Student: The target is a cupin from the Bacteroidota/Chlorobiota group: MEKHSIKKFITKSFNEPDEKTGLPGAILESVQLGELTIHRMTFEPGWRWTASLPEILGTETCEFEHPAWILLSGRFVVKMNDGRTQEYGPGDLGMIPPGHDAWVKGDAPVVALDIQINR

The starting nanobody, numbered sequentially along its chain, is: QVQLVESGGGLVQAGDSLRLSCAASGLTSSVKNMGWFRQAPGREREFVASIRLSSGRAYGTDSVKGRFAISRDNAKNTMYLQMNSLKPEDTAVYYCAAFTSGSSPPLPDYWGQGTQVTVSS

Folding the sequences together gives this model.
């Protein structure tokens, strides 16, 4: 594989996202930043992946990987299909493989970033 | 390539019905669900309803539950949204969408161009 380096000087803002989409209990704002897609996600208290997303997306658990998950506010739990579980609070980062459930913990909304490499 | 083309939008009065169609081509086995989103002026695009391609099982948001019904004709690769008891707040551009893999929080992988639905009082 050839070595890649960034070549573009690109500035974007979540104040003007490239896409903004509403799902039950969640708002997803997307920004295309060169070879990256960055999502800012807001989840309401009571939100859980398996509560609605299997019906919406057609899978039983989250099958996407999250190479860089960054919790900005609130508290959030990820549970891997094999039982491994991690709670995230403000400032926590994670790398999350495919095959998990997730939910907001507590009464505060969660705001998080998810950084994806464009395929 | 997956392509989605909506049709059936128009201007109707409150209480009327309207049926939207989404013609799909190039679907692969990776597409698990299809669905409808809508975007009213000045608002974000929001989920309306989805259908699981393997089973035909339908799901809709609370705001449209009981009024809208999603269905699919497998022979024609066409998805439908039957909209009954339309209200002015249903006015929006309606988009057909396809999901290749489920995850929180990915967007649909494919979008149609949209079809305008306008409901006058």
């Amino acid at each position: 594989m050839e070595k890649h380096s960034i070549k573009k000087f690109i500035t974007k803002s979540f104040n003007e996202p490239d896409e903004k989409t509403g799902l039950p209990g969640a708002i997803l704002e997307s920004v295309q930043l060169g070879e990256l897609t960055i999502h800012r996600m807001t989840f309401e208290p009571g939100w859980r992946w398996t509560a609605s997303l299997p019906e919406i997306l057609g899978t039983e658990t989250c099958e996407f990987e999250h190479p860089a998950w960054i919790l900005l506010s609130g508290r959030f739990v990820v549970k891997m299909n094999d039982g491994r579980t991690q709670e995230y609070g403000p400032g926590d980062l994670g790398m999350i493989p495919p095959g998990h459930d997730a939910w907001v913990k507590g009464d505060a909304p969660v705001v998080a970033l998810d950084i994806q490499i464009n395929r | 390539q997956v392509q989605l083309v909506e049709s059936g939008g128009g201007l109707v009065q409150a209480g009327d019905s309207l049926r939207l169609s989404c013609a799909a081509s190039g679907l692969t086995s990776s597409v698990k669900n299809m669905g409808w989103f809508r975007q009213a002026p000045g608002r974000e695009r929001e989920f309306v309803a989805s259908i699981r391609l393997s089973s035909g099982r339908a799901y809709g948001t609370d705001s449209v539950k009981g009024r809208f019904a999603i269905s699919r004709d497998n022979a024609k690769n066409t998805m439908y949204l039957q909209m009954n008891s339309l209200k002015p707040e249903d006015t929006a551009v309606y988009y057909c969408a396809a999901f290749t893999s489920g995850s929180s929080p990915p967007l649909p992988d494919y979008w149609g161009q949209g079809t305008q639905v306008t409901v006058s009082s």

Tutor: Every structure and outcome here comes from computation, with no affinity measured.

Student: What's the predicted binding outcome of K32L/S101P?

Tutor: An improvement. In the binder's CDR1, L32 keeps the lysine's contact with target G58 and adds T59. In CDR3, S101 only grazes the target, whereas P101 rests against its T59 and E63. Closer packing on this loop may outweigh binder R52 losing its hydrogen bond to target P54 and salt bridge to E60. Neither change can be credited alone, and the pair becomes the reference for the next comparison.

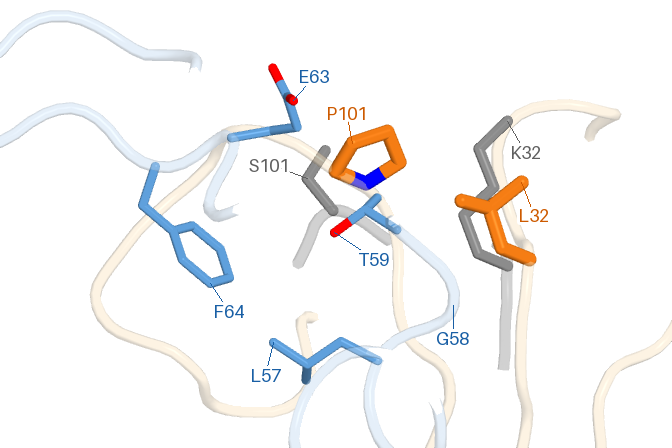
K32L/S101P near target L57, G58, T59, E63 and F64, with old side chains gray, new ones orange and target residues blue. Dashes in these pictures mark polar contacts in a single prediction; the text counts only contacts that most of the models share.

Student: Is the S104I variant a weaker or stronger partner for the target?

Tutor: Weaker, the prediction suggests. This CDR3 serine hardly reaches the target, and isoleucine does settle against target H39 and F64. But binder P106 leaves F64, and binder R45 loses its salt bridge to target E19. The added bulk may unsettle its surroundings, so the reference stands.

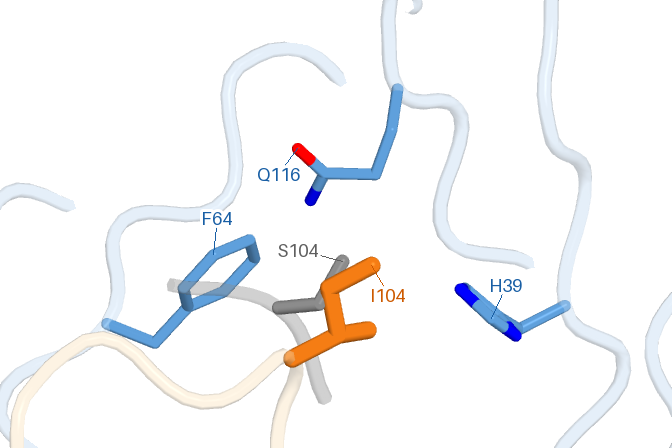
S104I beside target H39, F64 and Q116.

Student: If R52Q/S104F went into the binder, would the complex be more or less stable?

Tutor: Less stable, as modelled. F104 spreads over target L28, H39, M41, F64, D114 and Q116, but again binder P106 comes off F64. In CDR2, Q52 lacks the arginine's charge and its hydrogen bond to the target's G58 backbone. A wider footprint at one position need not make a better interface.

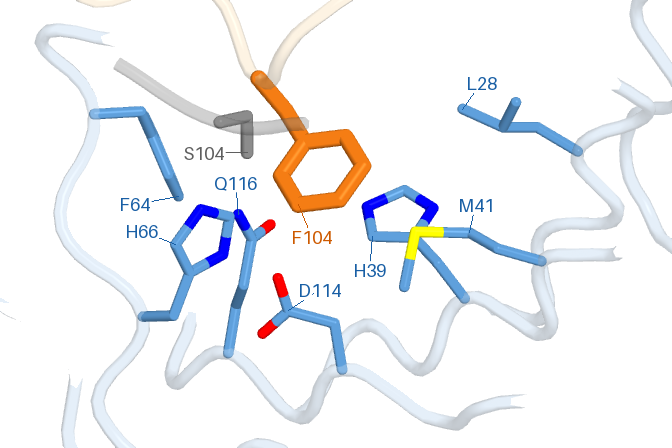
S104F among target L28, H39, M41, F64, H66, D114 and Q116.

Student: A basic question: what does N33I/S104V/P105R/L107H do to affinity?

Tutor: It reduces predicted affinity sharply, leaving no reliable pose from which to read new contacts. In the reference, binder N33 in CDR1 hydrogen-bonds to the backbone of target E55 and I56, which an isoleucine side chain cannot do. Binder P105 and L107, in CDR3, also trade nonpolar packing surfaces for polar ones. Any of these could contribute.

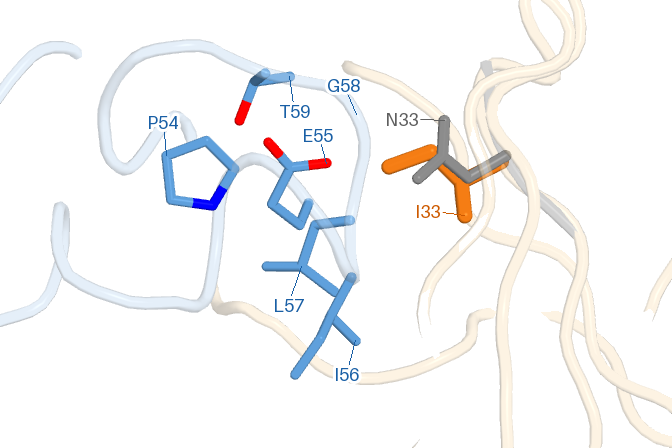
N33I, laid onto the reference pose, near target P54 through T59.

Student: What's the binding verdict on N33S/G102K/P106L/P108Q?

Tutor: Favorable: stronger predicted binding. The smaller S33 still hydrogen-bonds to the target backbone, now at I56 and L57. In CDR3, L106 lies on target L28, E29, S30 and H39, where the proline met L23, L28, L53 and F64. K102 gives up the glycine's backbone bond to target E63, and Q108, like the proline, makes no lasting contact. Binder R52 regains its salt bridge to target E60. A reseated CDR3 may be helping, though no change is isolated. This is the new reference.

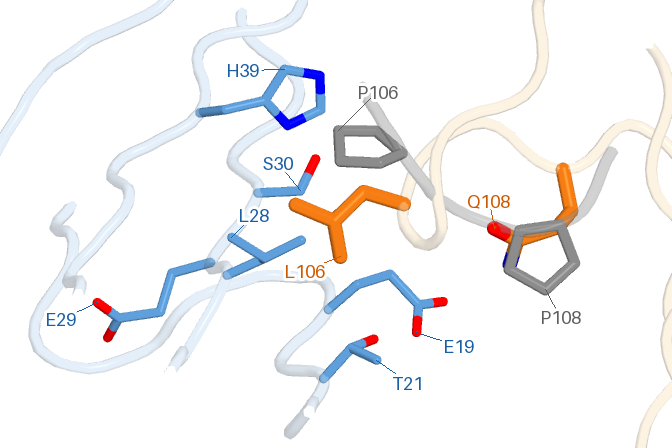
P106L/P108Q, with the old binder laid onto the new pose, near target E19, T21, L28, E29, S30 and H39.

Student: What's the expected binding outcome of L32P/S50G/Y59H/L107V?

Tutor: A large reduction. In CDR2, G50 has no hydroxyl to maintain the serine's bond to the target's E55 backbone. H59 touches target E55 but lets go of S52 and I56, which the tyrosine covers. V107 keeps target H39 and loses F64, while P32 still meets G58. The thinner grip on the target's helical stretch around E55 is a plausible cause.

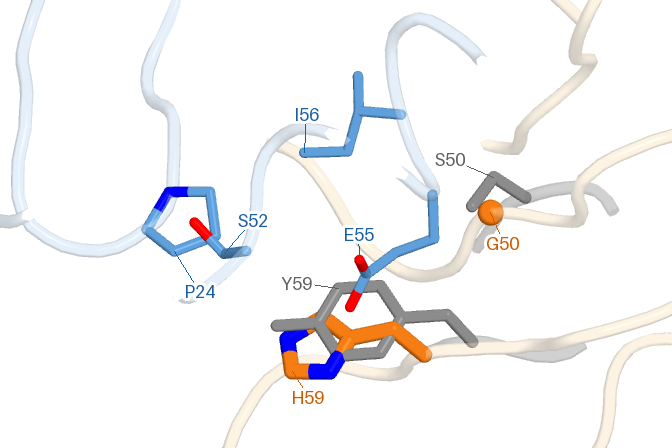
Y59H/S50G beside target P24, S52, E55 and I56.

Student: Does S33L/P101D make a weaker or stronger partner?

Tutor: Much weaker, it appears, and the complex cannot be modelled with confidence. Leucine removes the hydroxyl that bonds to the backbone of target I56 and L57. Aspartate puts a negative charge where binder P101 sits close to the target's acidic E63. Either could be costly.

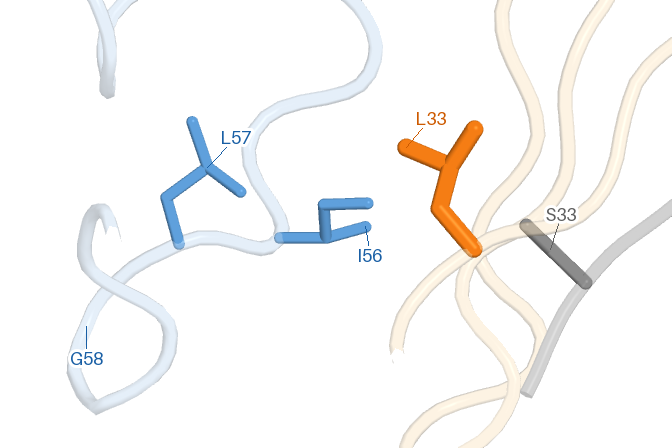
S33L beside target I56, L57 and G58.

Student: With S33G/P101S, would the complex be more or less stable?

Tutor: Far less stable by prediction, again without a trustworthy pose. Both replacements are small, so crowding is an unlikely explanation. Glycine loses the same hydroxyl, and serine frees a CDR3 backbone that proline restrains. I suspect lost hydrogen bonding, added flexibility or both.

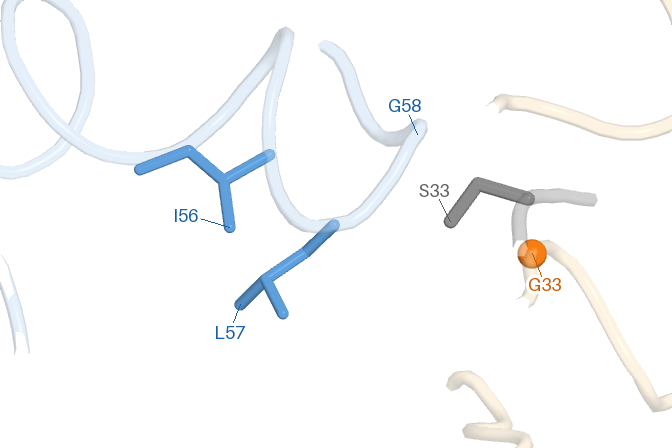
S33G beside target I56, L57 and G58.

Student: What does L32M/Y59P/T100N/K102R do to affinity?

Tutor: It greatly reduces the computed affinity. M32 still meets target G58, R102 gains contact with target E63, and N100 loses only a glancing touch on target L57. More conspicuously, P59 scarcely reaches target E55, abandoning the tyrosine's hold on S52 and I56, and binder R52 loses its bond to target G58. Removing the aromatic ring is my main suspect.

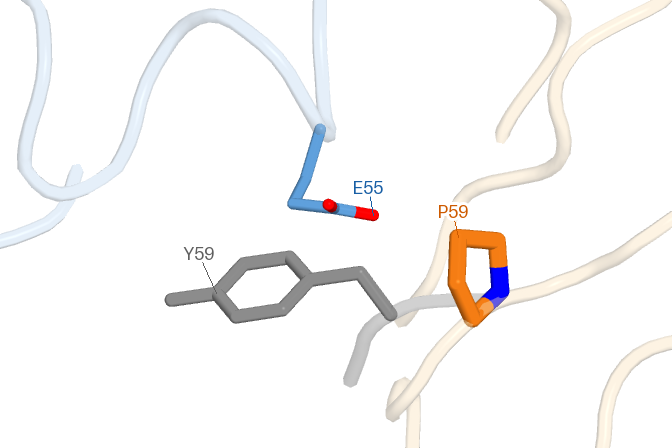
Y59P, with the old binder laid onto the new pose, near target E55.

Student: And the verdict on S103I?

Tutor: Favorable, with stronger binding expected. In CDR3, the serine brushes target L57 and F64, yet the isoleucine makes no persistent contact at all. Elsewhere, binder P101 gains packing on target L57 and T59, and binder S33 exchanges its bond to L57 for packing, while binder S104 and P105 lose contacts. The new side chain's own contacts don't explain the gain; it may act through the loop's shape. The reference now includes I103.

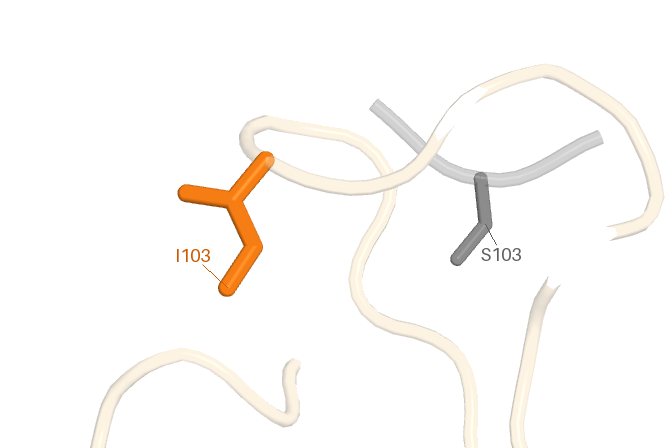
S103I, with the old binder laid onto the new pose and no target residue close enough to draw.

Student: What binding outcome is predicted for S33T/L107N?

Tutor: A reduction. T33 preserves the hydrogen bond to the target's I56 backbone, though its packing moves from L57 to I56. N107 detaches from target L28 and H39, a strand surface that seems suited to leucine's nonpolar side chain. Binder R52 also shifts from target E55 and G58 toward P54. We cannot assign the loss to either change alone.

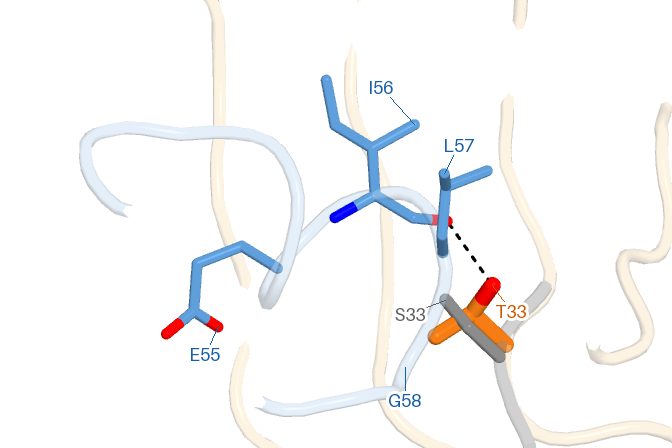
S33T beside target E55, I56, L57 and G58.

Student: Is the Q108P variant a weaker or stronger partner?

Tutor: Apparently neither, going by the prediction. The glutamine only skims target T37 and N118, and the restored proline stays clear. Other CDR3 contacts reshuffle: binder S104 gains a bond to target Q116, for instance, while binder L106 leaves target H39. Position 108 seems indifferent between these residues, and the reference keeps Q108.

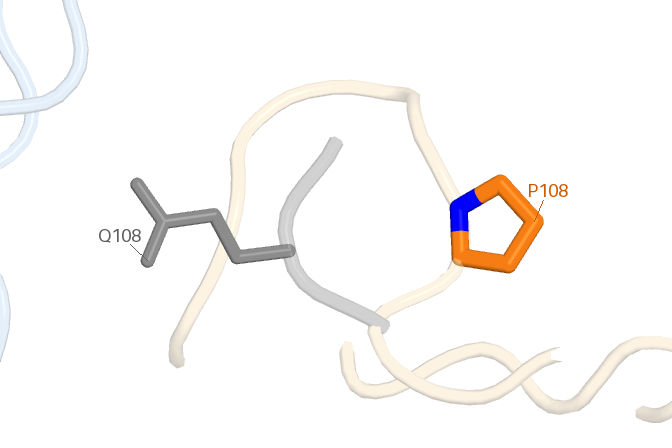
Q108P, with the old binder laid onto the new pose and no target residue close enough to draw.

Student: Would R57N/Y59H leave the complex more or less stable?

Tutor: Less stable, in the model. Binder R57, in CDR2, forms a salt bridge with target E55, and the shorter, neutral asparagine loses touch altogether. H59 holds target E55 and I56 but misses S52. Binder R52 also stops packing on E55, so that glutamate is less well paired and covered, which may explain the drop.

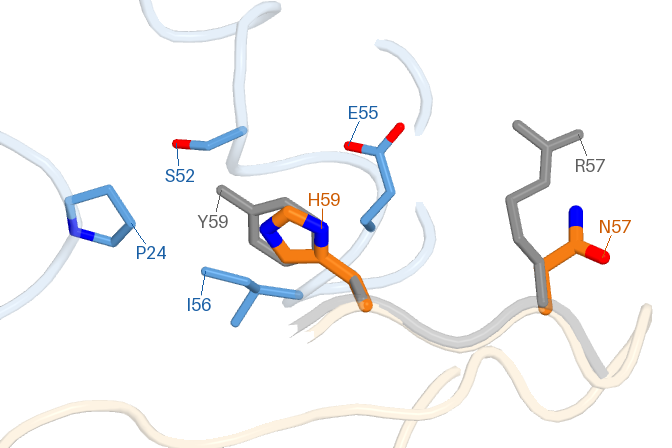
Y59H/R57N beside target P24, S52, E55 and I56.

Student: How does S33A/Y59G/P101G/P105T affect affinity?

Tutor: Predicted affinity falls steeply. A33 cannot make the serine's bond to target I56, G59 loses the tyrosine's packing around target E55, and G101 only grazes the L57 and F64 that proline presses against. T105 gives up what was a marginal contact. Binder R45 also loses its backbone bond to target K20. Several supports go together, so the blame may be shared.

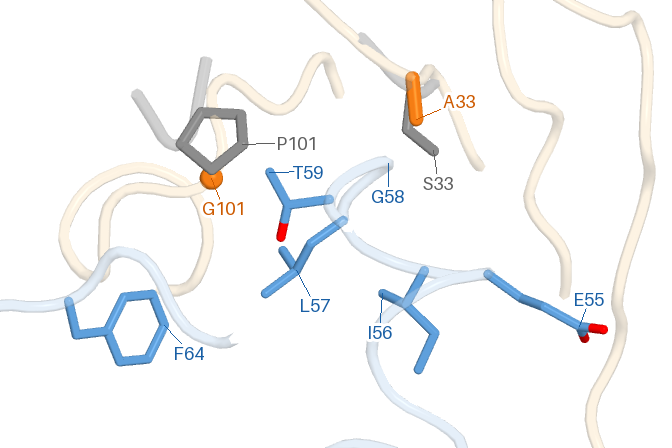
P101G/S33A near target E55 through T59 and F64.

Student: What's the verdict on S33D/R52K/Y59H/L107V?

Tutor: Unfavorable: much weaker predicted binding, with no dependable pose. D33 would bring negative charge near target backbone carbonyls. K52 stays positive, but may not reproduce the arginine's reach across target E55, G58 and E60. H59 and V107 shrink side chains that pack in the reference. Without a pose, these remain possibilities.

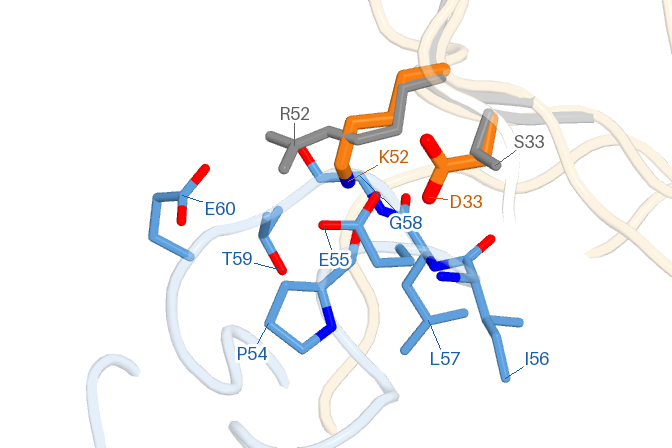
R52K/S33D, laid onto the reference pose, near target P54 through E60.

Student: What's the computed binding outcome of L32K/R52Q/F99L/L106F?

Tutor: A large reduction. Q52 bonds to the target's E55 backbone but forfeits the salt bridges to E55 and E60. In CDR3, L99 keeps target L57 and loses I56, while F106 keeps L28 but leaves H39, M41 and F64 for L23 and F43. K32 loses the leucine's packing on target G58. Both charge pairing and nonpolar fit seem to suffer.

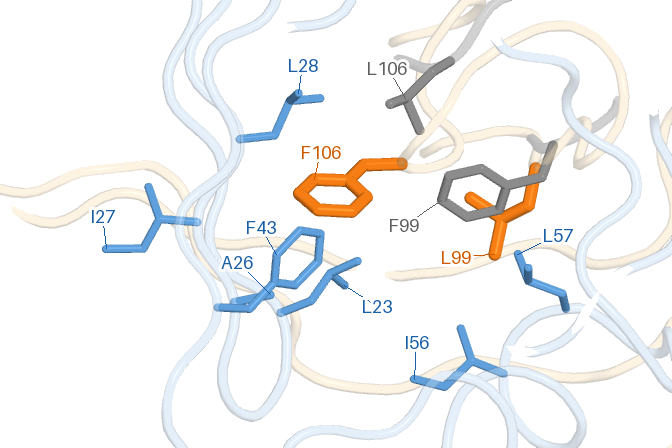
L106F/F99L, with the old binder laid onto the new pose, near target L23, A26, I27, L28, F43, I56 and L57.

Student: Is the Y59W variant a weaker or stronger partner?

Tutor: Much weaker, it appears from the model. Tryptophan retains the tyrosine's contacts with target S52, E55 and I56 and adds P24. However, binder R52 shifts from target E55 and G58 toward P54, and binder S33 stops packing on target L57. The larger ring may displace its neighbors. Since variants with smaller residues here also fare worse, the site seems to want tyrosine's particular fit.

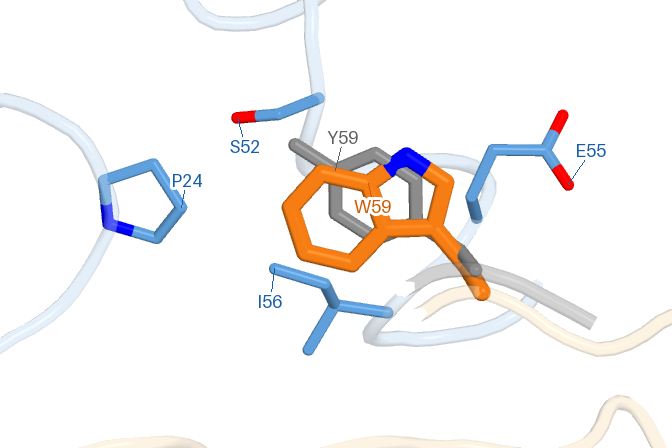
Y59W beside target P24, S52, E55 and I56.

Student: If L32W went in, would the complex be more or less stable?

Tutor: Far less stable, as predicted, and no convincing pose emerges. Binder L32 lies against target G58, which has no side chain, so the contact is with the loop's backbone. Tryptophan may be too bulky there, although no new contacts are available to confirm that.

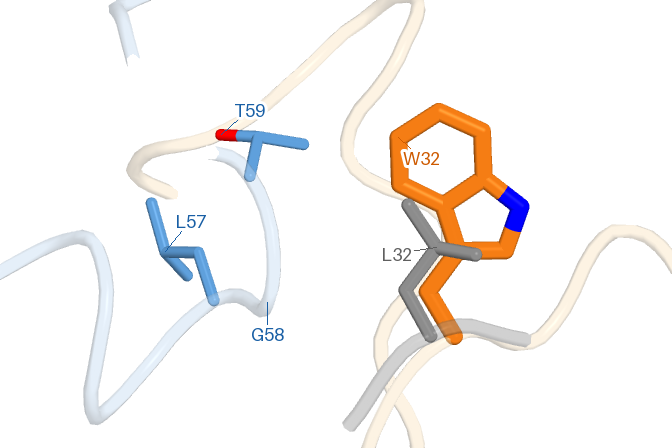
L32W beside target L57, G58 and T59.

Student: Which design is best overall?

Tutor: The reference carrying K32L/N33S/S101P/G102K/S103I/P106L/P108Q. Its interface is modelled confidently, and it is predicted to bind far better than the start: QVQLVESGGGLVQAGDSLRLSCAASGLTSSVLSMGWFRQAPGREREFVASIRLSSGRAYGTDSVKGRFAISRDNAKNTMYLQMNSLKPEDTAVYYCAAFTPKISPLLQDYWGQGTQVTVSS

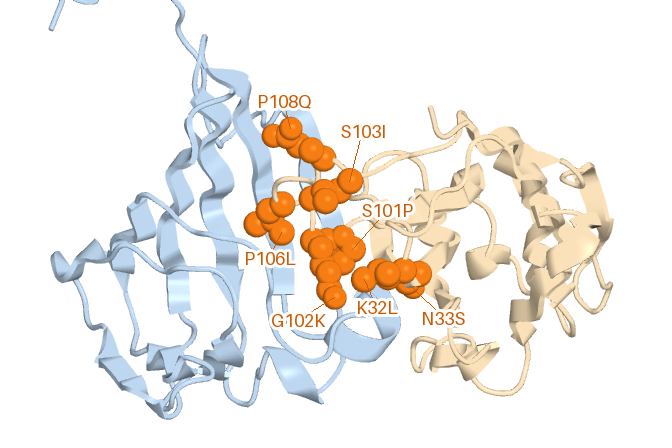
The final complex, with the target pale blue, the binder pale orange and side chains that differ from the start as orange spheres.

Student: So what does this target want from a binder?

Tutor: The predictions favor a close fit around the target's E55, I56 and L57 and the loop that follows. On the binder, that means arginines at 52 and 57 for the glutamates, tyrosine at 59, and small hydrogen-bonding side chains at 33 and 50 for the exposed backbone. Binder L32, F99 and P101 supply nonpolar packing.

They also favor leucines at binder 106 and 107 against the target's strand surface around L28 and H39, and isoleucine at 103, apparently for an indirect effect. The binder's framework contributes too: R45 and F47 make backbone bonds to the target's K20 to G22 segment, and F37 packs alongside, though none of these is varied.

Single changes argue against tryptophan at binder 32 or 59 and isoleucine at 104. Combined changes suggest, less firmly, avoiding the loss of hydrogen bonding at 33, the arginines at 52 and 57, the proline at 101 or the leucine at 107. Extra contact is worth little in these predictions when it disturbs the contacts already in place.